# Shaping a nanobody against thiosulfate dehydrogenase

A glutamate stands out in this site on the large subunit of bacterial thiosulfate dehydrogenase [quinone]: every binding loop of the starting nanobody reaches it. Nearby, the binder's CDR3 loop lies against a largely nonpolar stretch of the target's helices and loops. All structures and binding outcomes here are computed, not measured in a laboratory.

Target sequence: MKFLAPYEGTIFGVMRILIGLLFMQHGLQKVFGLFGGMPPEAPIFVKWVAGLIELVGGAMVAAGFMTRIAAFLCSGLMAAAYFMAHFGEGFFPIENGGELSILYCWIFLLIAAHGAGKFSVDGDGA

Starting nanobody: QVQLQESGGGLVQAGGSLRLSCAASGGDFTILTMAWFRQAPGKAREFAAGIRWYSGSTDYEDSVKGRFTISRDNAKNTMYLQMNSLKPEDTAVYYCAAKGYDPRYALDIFAIFAYWGKGTQVTVSS

The two are predicted to dock like this:
């Protein structure tokens, strides 16, 4: 299956953009009340601190601007989300609803380690 | 959309028993946790009992331990609250609430009961 190897850089760049945009949706939800917004009982910290990280951090990752730092911060938020909101619901992620936070955590960590890649403000190789 | 429907409330004498039911229907989401909250007149809504849906692990507020028993029937998507040795201070509106897999809230650092029933009145007379 080597026919994809020449496209690794393009696939990474497109993946980073899409992952950042997907993450931004949660920031838009929290900060601007899109997609039904947050329940009234959601803590102010969740709405503004997490929402701004998701909105600004997601946009930065999507654009490839200060990518490593933004991705590392987003990764940390997803680790916090898993252990604070999901781990106590059960040990196995399939049962505790935390699989998505785990996936985002590791995808962002990979982006932070790899760098911005193609189609980025930082430039490939940054 | 998931809908929660409570039943089984009513008037009972102190020392008596009631059994509340909450049926979950609609939507294609997996239930992770269900819980009963209660709100006495003039007070804030408070957690009473909860159950993790597939493991069966239970949690109780201290004032109801030993008197209330939460259970579930996974096949019917129904949660039950057996309330024994009822006291006048148990008088409240009892709300069914659920956490489920929902992409809008899966990345949040606080577990959110996103789905609520309309409540059922429990009145315990002296």
């Amino acid at each position: 299956m080597k026919f994809l190897a020449p496209y690794e850089g393009t696939i990474f760049g497109v993946m980073r953009i899409l992952i950042g945009l997907l993450f931004m949706q949660h920031g838009l939800q929290k900060v601007f009340g899109l997609f039904g917004g947050m329940p009234p009982e959601a803590p102010i910290f969740v709405k503004w601190v997490a929402g701004l990280i998701e909105l600004v951090g997601g946009a930065m990752v999507a654009a490839g601007f200060m990518t490593r730092i933004a991705a590392f911060l987003c990764s940390g938020l997803m680790a916090a989300a898993y252990f604070m909101a999901h781990f106590g619901e059960g040990f196995f992620p399939i049962e505790n609803g935390g699989e998505l936070s785990i996936l985002y955590c590791w995808i962002f960590l990979l982006i932070a380690a790899h760098g911005a890649g193609k189609f980025s403000v930082d430039g490939d190789g940054a | 959309q998931v809908q929660l429907q409570e039943s089984g409330g009513g008037l009972v004498q102190a020392g008596g028993s009631l059994r509340l039911s909450c049926a979950a229907s609609g939507g294609d989401f997996t239930i992770l946790t269900m819980a009963w909250f209660r709100q006495a007149p003039g007070k804030a809504r408070e957690f009473a009992a909860g159950i993790r849906w597939y493991s069966g692990s239970t949690d109780y507020e201290d004032s109801v331990k030993g008197r209330f028993t939460i259970s579930r029937d996974n096949a019917k998507n129904t949660m039950y609250l057996q309330m024994n040795s009822l006291k006048p201070e148990d008088t409240a509106v009892y709300y069914c609430a659920a956490k489920g897999y929902d992409p809008r809230y899966a990345l949040d650092i606080f577990a959110i009961f996103a789905y609520w029933g309309k409540g059922t009145q429990v009145t315990v007379s002296s």

Numbering runs sequentially along each chain and follows no antibody scheme. Each design makes replacements in the parent sequence, the best binder so far, and is compared with it.

## 1. L107V and D108N

Do L107V and D108N make the binder stick better?

Prediction: No, binding stays roughly where it was, and the parent sequence stands.

In CDR3, binder L107 sits in a pocket formed by target F23, H26, M78, L100, S101 and Y104. The shorter valine loses touch with F23 and S101. Binder D108 forms a salt bridge with target K30 but lies near the like charge of target E54. Neutral asparagine hydrogen-bonds to K30 without that repulsion, so gains and losses may cancel.

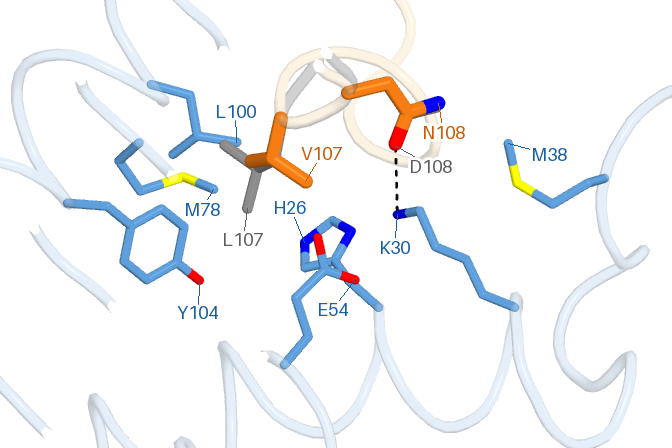
L107V and D108N, with old side chains in gray, new ones in orange and target residues, including H26, K30 and E54, in blue. These views use one predicted model apiece and draw its polar contacts as dashes; the text counts only contacts that most of the models share.

## 2. D108Y and I112V

Are D108Y and I112V a help, a hindrance, or neither?

Prediction: Neither, really, and they are not kept.

Tyrosine at binder position 108 trades the salt bridge for a hydrogen bond to target Q29 and contact with K30, P39 and V46. Valine at 112 still meets target P39, while binder Y105 loses target M38. The ring's new contacts may offset these losses.

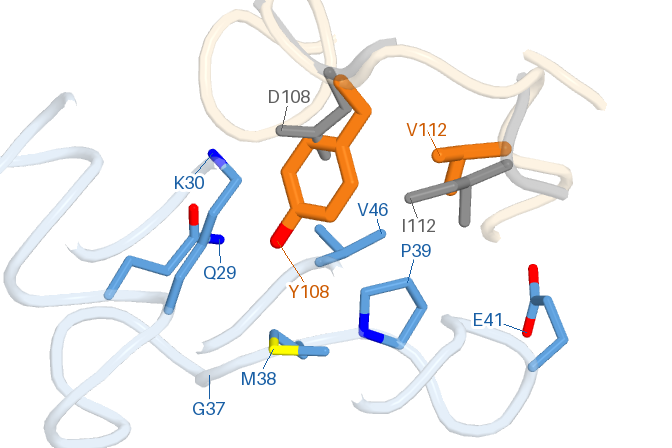
D108Y and I112V with target Q29, K30, P39 and V46.

## 3. Y101R and F113L

Are Y101R and F113L likely to strengthen binding?

Prediction: No, they probably weaken it greatly, and both are dropped.

Binder Y101 only grazes target G97 and L100, as binder F113 does target E41. The new design has no reliable placement on the target, and such light contacts do not explain the loss. One or both rings may support the shape of CDR3.

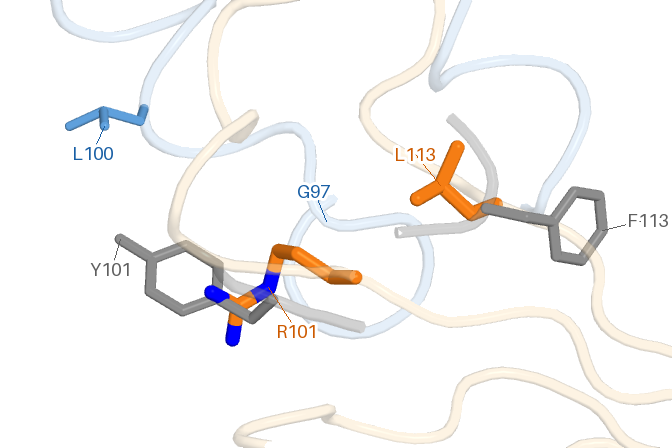
Y101R and F113L with target G97 and L100.

## 4. L107F

Which label fits L107F: beneficial, detrimental, or neutral?

Prediction: Detrimental. Leucine stays.

Leucine nestles among target F23, H26, M78 and their neighbors, whereas the phenylalanine design yields no trustworthy bound structure. Both side chains are hydrophobic, so the likely difficulty is the size and rigidity of the ring.

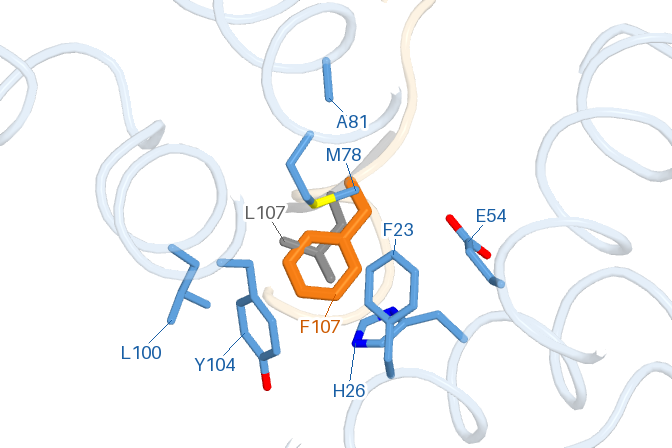
L107F among target F23, H26, M78, L100 and Y104.

## 5. L107Y and A111Y

Do L107Y and A111Y hold the target more firmly than the parent sequence does?

Prediction: No, less firmly. Neither is carried forward.

One tyrosine replaces the pocket leucine, and the other replaces a small CDR3 alanine that just brushes target A85 and E89. Their contacts cannot be modelled with confidence. Crowding is plausible at either position, and at 107 it would agree with design 4.

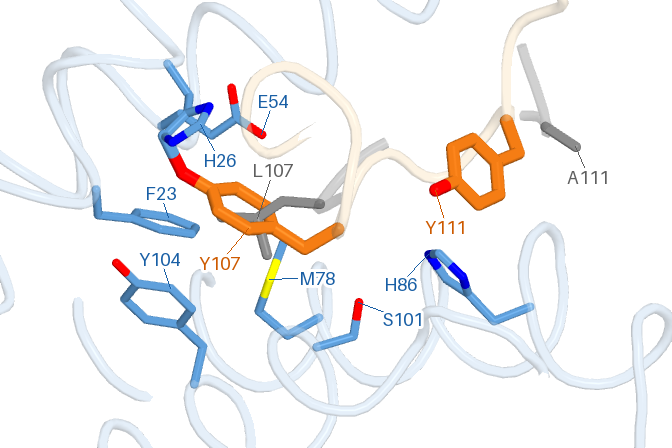
L107Y and A111Y with target F23, H26, M78 and H86.

## 6. I109V

Does I109V make the binder stick better?

Prediction: No, binding is about the same, so the parent sequence keeps isoleucine.

Both side chains at this CDR3 position rest against target A80, A81 and M84. Isoleucine's extra carbon appears to add little on this nonpolar patch of helix.

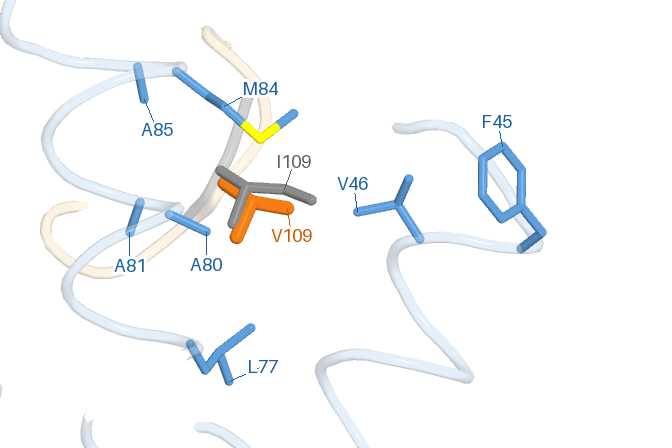
I109V beside target A80, A81 and M84.

## 7. R52T and K99R

What is the verdict on R52T with K99R: a help, a hindrance, or neither?

Prediction: A help. Both enter the parent sequence.

In CDR2, binder R52 hydrogen-bonds to the backbone of target G88 and E89. Threonine gives up those bonds but still touches E89, the glutamate where the loops meet. In CDR3, arginine at 99 preserves lysine's salt bridge with E89 and adds hydrogen bonds to target H86 and the backbone of A85. Its broad guanidinium group can serve several partners at once, which may explain the gain, though neither replacement is tested alone.

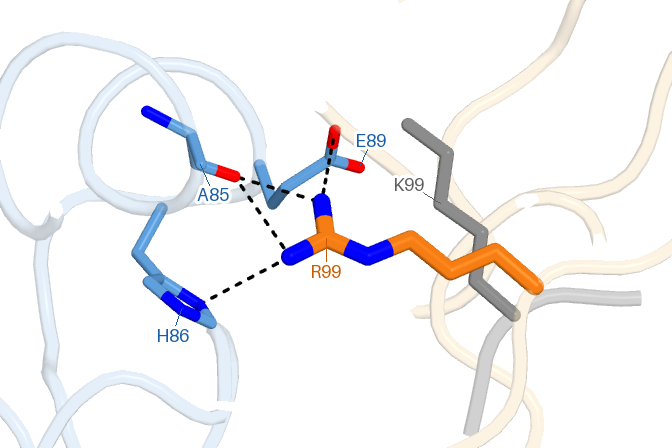
K99R with target A85, H86 and E89.

## 8. D108S and I109P

Are D108S and I109P likely to strengthen binding?

Prediction: No, they probably weaken it, and they are set aside.

Serine loses the salt bridge to target K30 and only skims target V46, A81 and A85. Proline keeps target A81 but exchanges A80 and M84 for V46 and A50. Unlike asparagine and tyrosine at 108, serine offers K30 no substitute contact. That loss, or proline's constraint on the backbone, could be responsible.

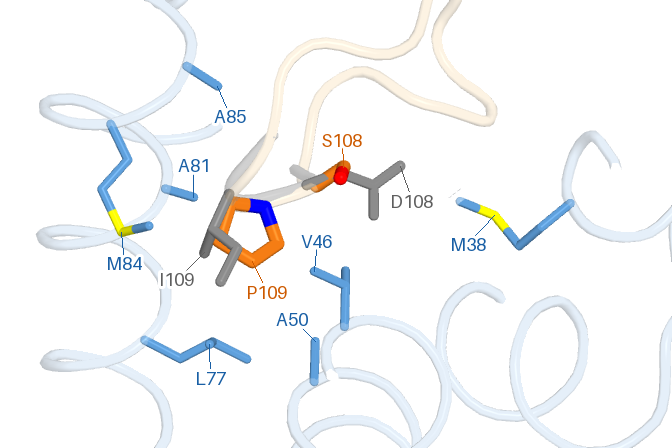
D108S and I109P with target V46, A50, A81 and M84.

## 9. T33S and I109V

Is the pairing of T33S and I109V beneficial, detrimental, or neutral?

Prediction: Beneficial. Both are carried forward.

In CDR1, serine keeps threonine's hydrogen bond to target E89 while shedding a methyl group. Valine at 109 retains target A80, A81 and M84 and now also meets V46. Since I109V alone is neutral in design 6, serine or the combination may matter, but the parent sequence has changed too, so the credit is uncertain.

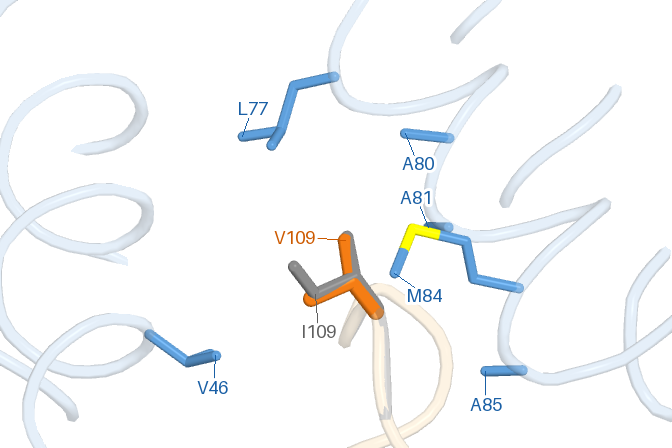
I109V with target V46, A80, A81 and M84.

## 10. Y54R and Y105I

Do Y54R and Y105I leave the target more firmly bound?

Prediction: No, far less firmly. Both tyrosines stay.

Binder Y54 in CDR2 lies against target E95, and binder Y105 in CDR3 covers target M38 and P39. Arginine might seem a natural partner for E95, but no dependable complex emerges. Flat rings pair well with proline and methionine, so losing Y105 may be costly, although either replacement could be the cause.

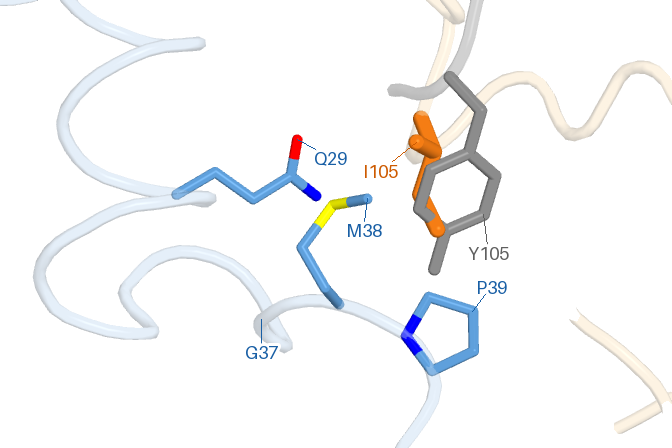
Y105I with target Q29, G37, M38 and P39.

## 11. I112F

Does I112F make the binder stick better?

Prediction: Yes, it improves binding and joins the parent sequence.

Isoleucine at this CDR3 position touches target P39. Phenylalanine keeps that contact and extends to target E41, while binder F110 also gains contact with P39. This lone replacement accounts for the improvement, probably because a broad ring covers the target loop more fully.

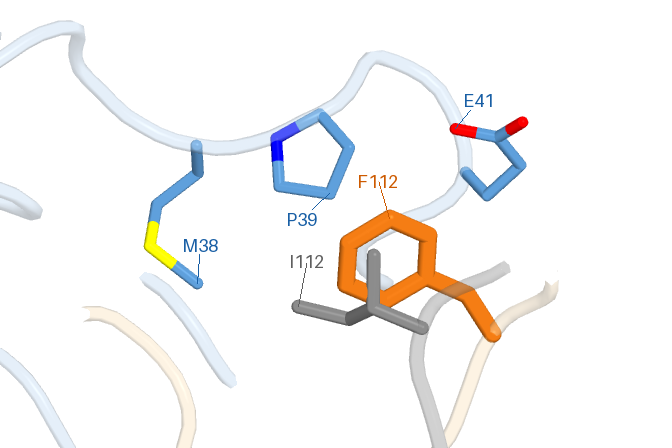
I112F beside target M38, P39 and E41.

## 12. R99T and Y105D

Are R99T and Y105D a help, a hindrance, or neither?

Prediction: A major hindrance. The parent sequence is unchanged.

Binder R99 pairs with target E89 and bonds to the backbone of A85. Binder Y105 covers target M38 and P39 and, in this parent, bonds to the backbone of G37. The new design's placement is uncertain, but threonine cannot form a salt bridge and aspartate lacks a broad nonpolar face. Either could explain the decline.

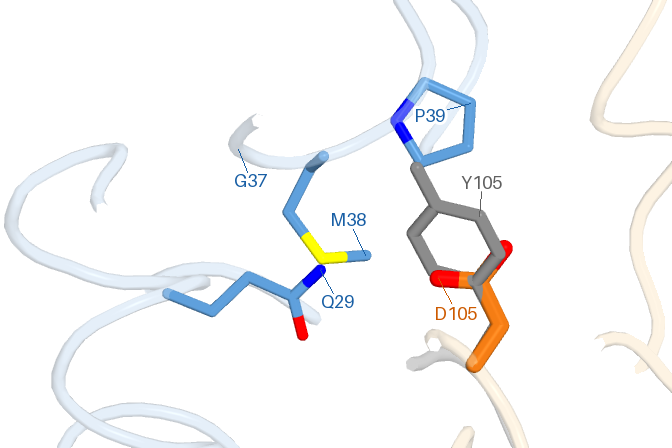
Y105D with target Q29, G37, M38 and P39.

## 13. Y105H and L107F

Are Y105H and L107F likely to strengthen binding?

Prediction: No, they probably weaken it sharply, and neither is kept.

Histidine stays on target M38 and P39 but loses the hydrogen bond to G37. Phenylalanine occupies the pocket differently, leaving target L100 and S101 and meeting E54. Nearby, binder F110 trades target M38 and P39 for F45 and M84, binder F112 gains target M38, and binder D108 is no longer close to target E54. These shifts suggest a less favorable seating of CDR3. L107F is already unfavorable alone in design 4, and histidine may add to the cost.

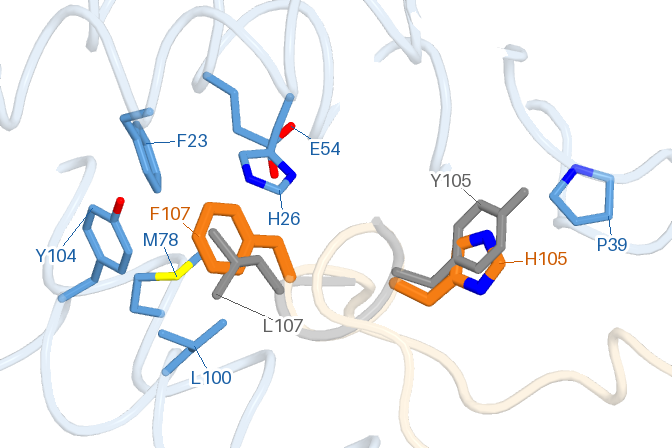
Y105H and L107F with target F23, H26, P39, E54 and M78.

## 14. A106P and V109F

Which label fits A106P with V109F: beneficial, detrimental, or neutral?

Prediction: Strongly detrimental. Both are discarded.

The backbone of binder A106 hydrogen-bonds to target H86, and binder V109 fits against target V46, A80 and A81. No reliable bound structure is available after the replacements. Proline removes a backbone NH and restricts the loop, while phenylalanine may be too bulky for a space that suits valine or isoleucine.

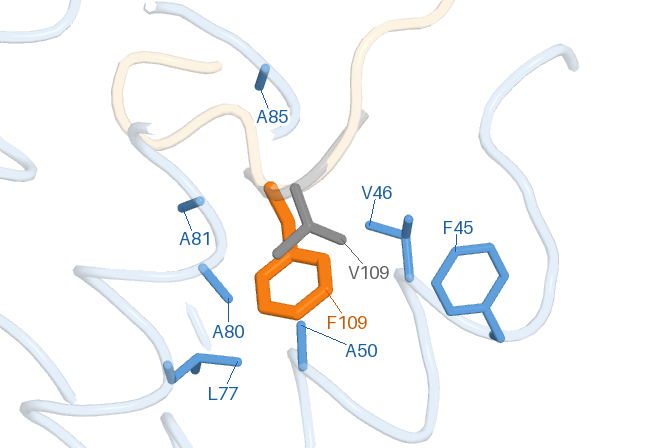
V109F among target V46, A50, A80 and A81.

## 15. R104K

Does R104K hold the target more firmly than the parent sequence does?

Prediction: No, about as firmly. Arginine remains.

Binder R104 in CDR3 uses its own backbone to hydrogen-bond to target Q29. Lysine instead bonds to the backbone of target F35. Keeping the positive charge while exchanging one polar contact for another appears to be an even trade.

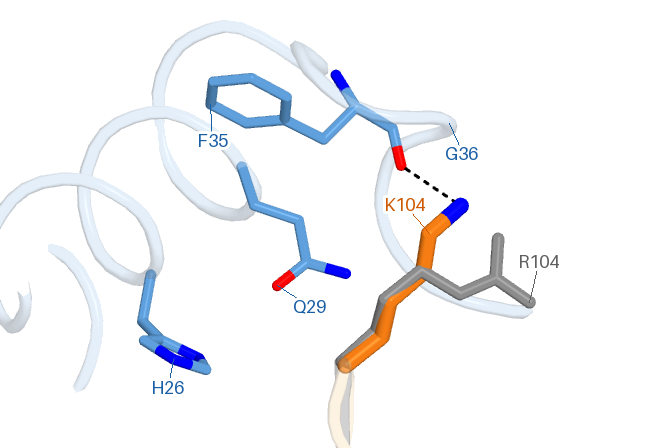
R104K with target H26, Q29, F35 and G36.

## 16. S33N

Does S33N make the binder stick better?

Prediction: No, it makes binding much worse, so serine stays.

Asparagine still hydrogen-bonds to target E89, but its surroundings change. Binder L32 loses target N96 and G97, and binder T52 loses E89. New contacts, from binder W53 to target E95 and from binder F112 to target M38 and A42, apparently do not compensate. The larger amide may keep its bond only by displacing its neighbors.

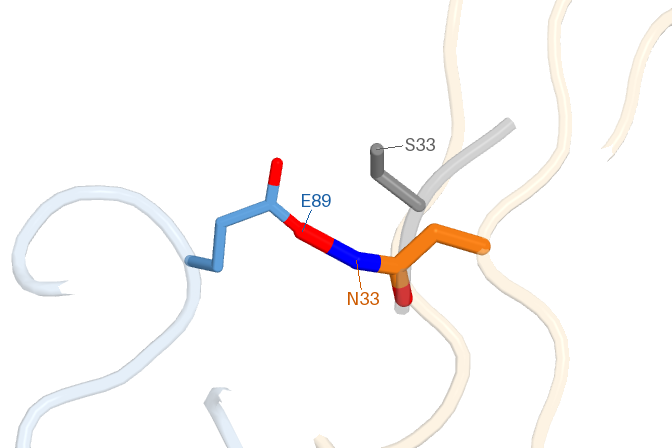
S33N beside target E89.

## What the predictions favor

The best sequence overall is design 11, carrying T33S, R52T, K99R, I109V and I112F. It is predicted to bind far better than the starting nanobody, and its interface is modelled with confidence.

Final nanobody: QVQLQESGGGLVQAGGSLRLSCAASGGDFTILSMAWFRQAPGKAREFAAGITWYSGSTDYEDSVKGRFTISRDNAKNTMYLQMNSLKPEDTAVYYCAARGYDPRYALDVFAFFAYWGKGTQVTVSS

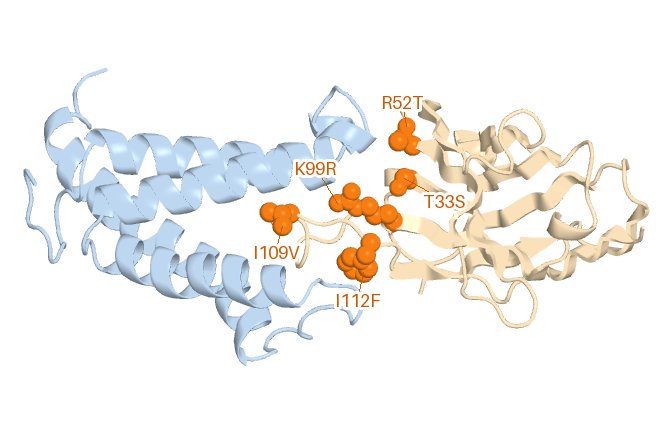
The final complex, with the target in pale blue, the binder in pale orange and side chains that differ from the start as orange spheres.

Around target E89, the predictions favor small hydroxyl-bearing side chains at binder positions 33 and 52, together with an arginine at 99 that supplies a salt bridge and reaches the target backbone. These preferences come from paired replacements. Binder L32, Y54 and S55 complete this side of the interface.

Against the target's helices, the predictions favor aliphatic side chains: leucine at binder position 107 and valine or isoleucine at 109. Position 108 appears more permissive, since designs with aspartate, asparagine or tyrosine, all touching target K30, fare alike. Along the target loop around P39, aromatic rings are favored, with binder F112 joining Y105 and F110.

The predictions argue against rings at binder position 107 and asparagine at 33. With less certainty, because these replacements come in pairs, they also discourage proline at 106 or 109, phenylalanine at 109, and removal of R99 or the aromatics at 54, 101, 105 and 113.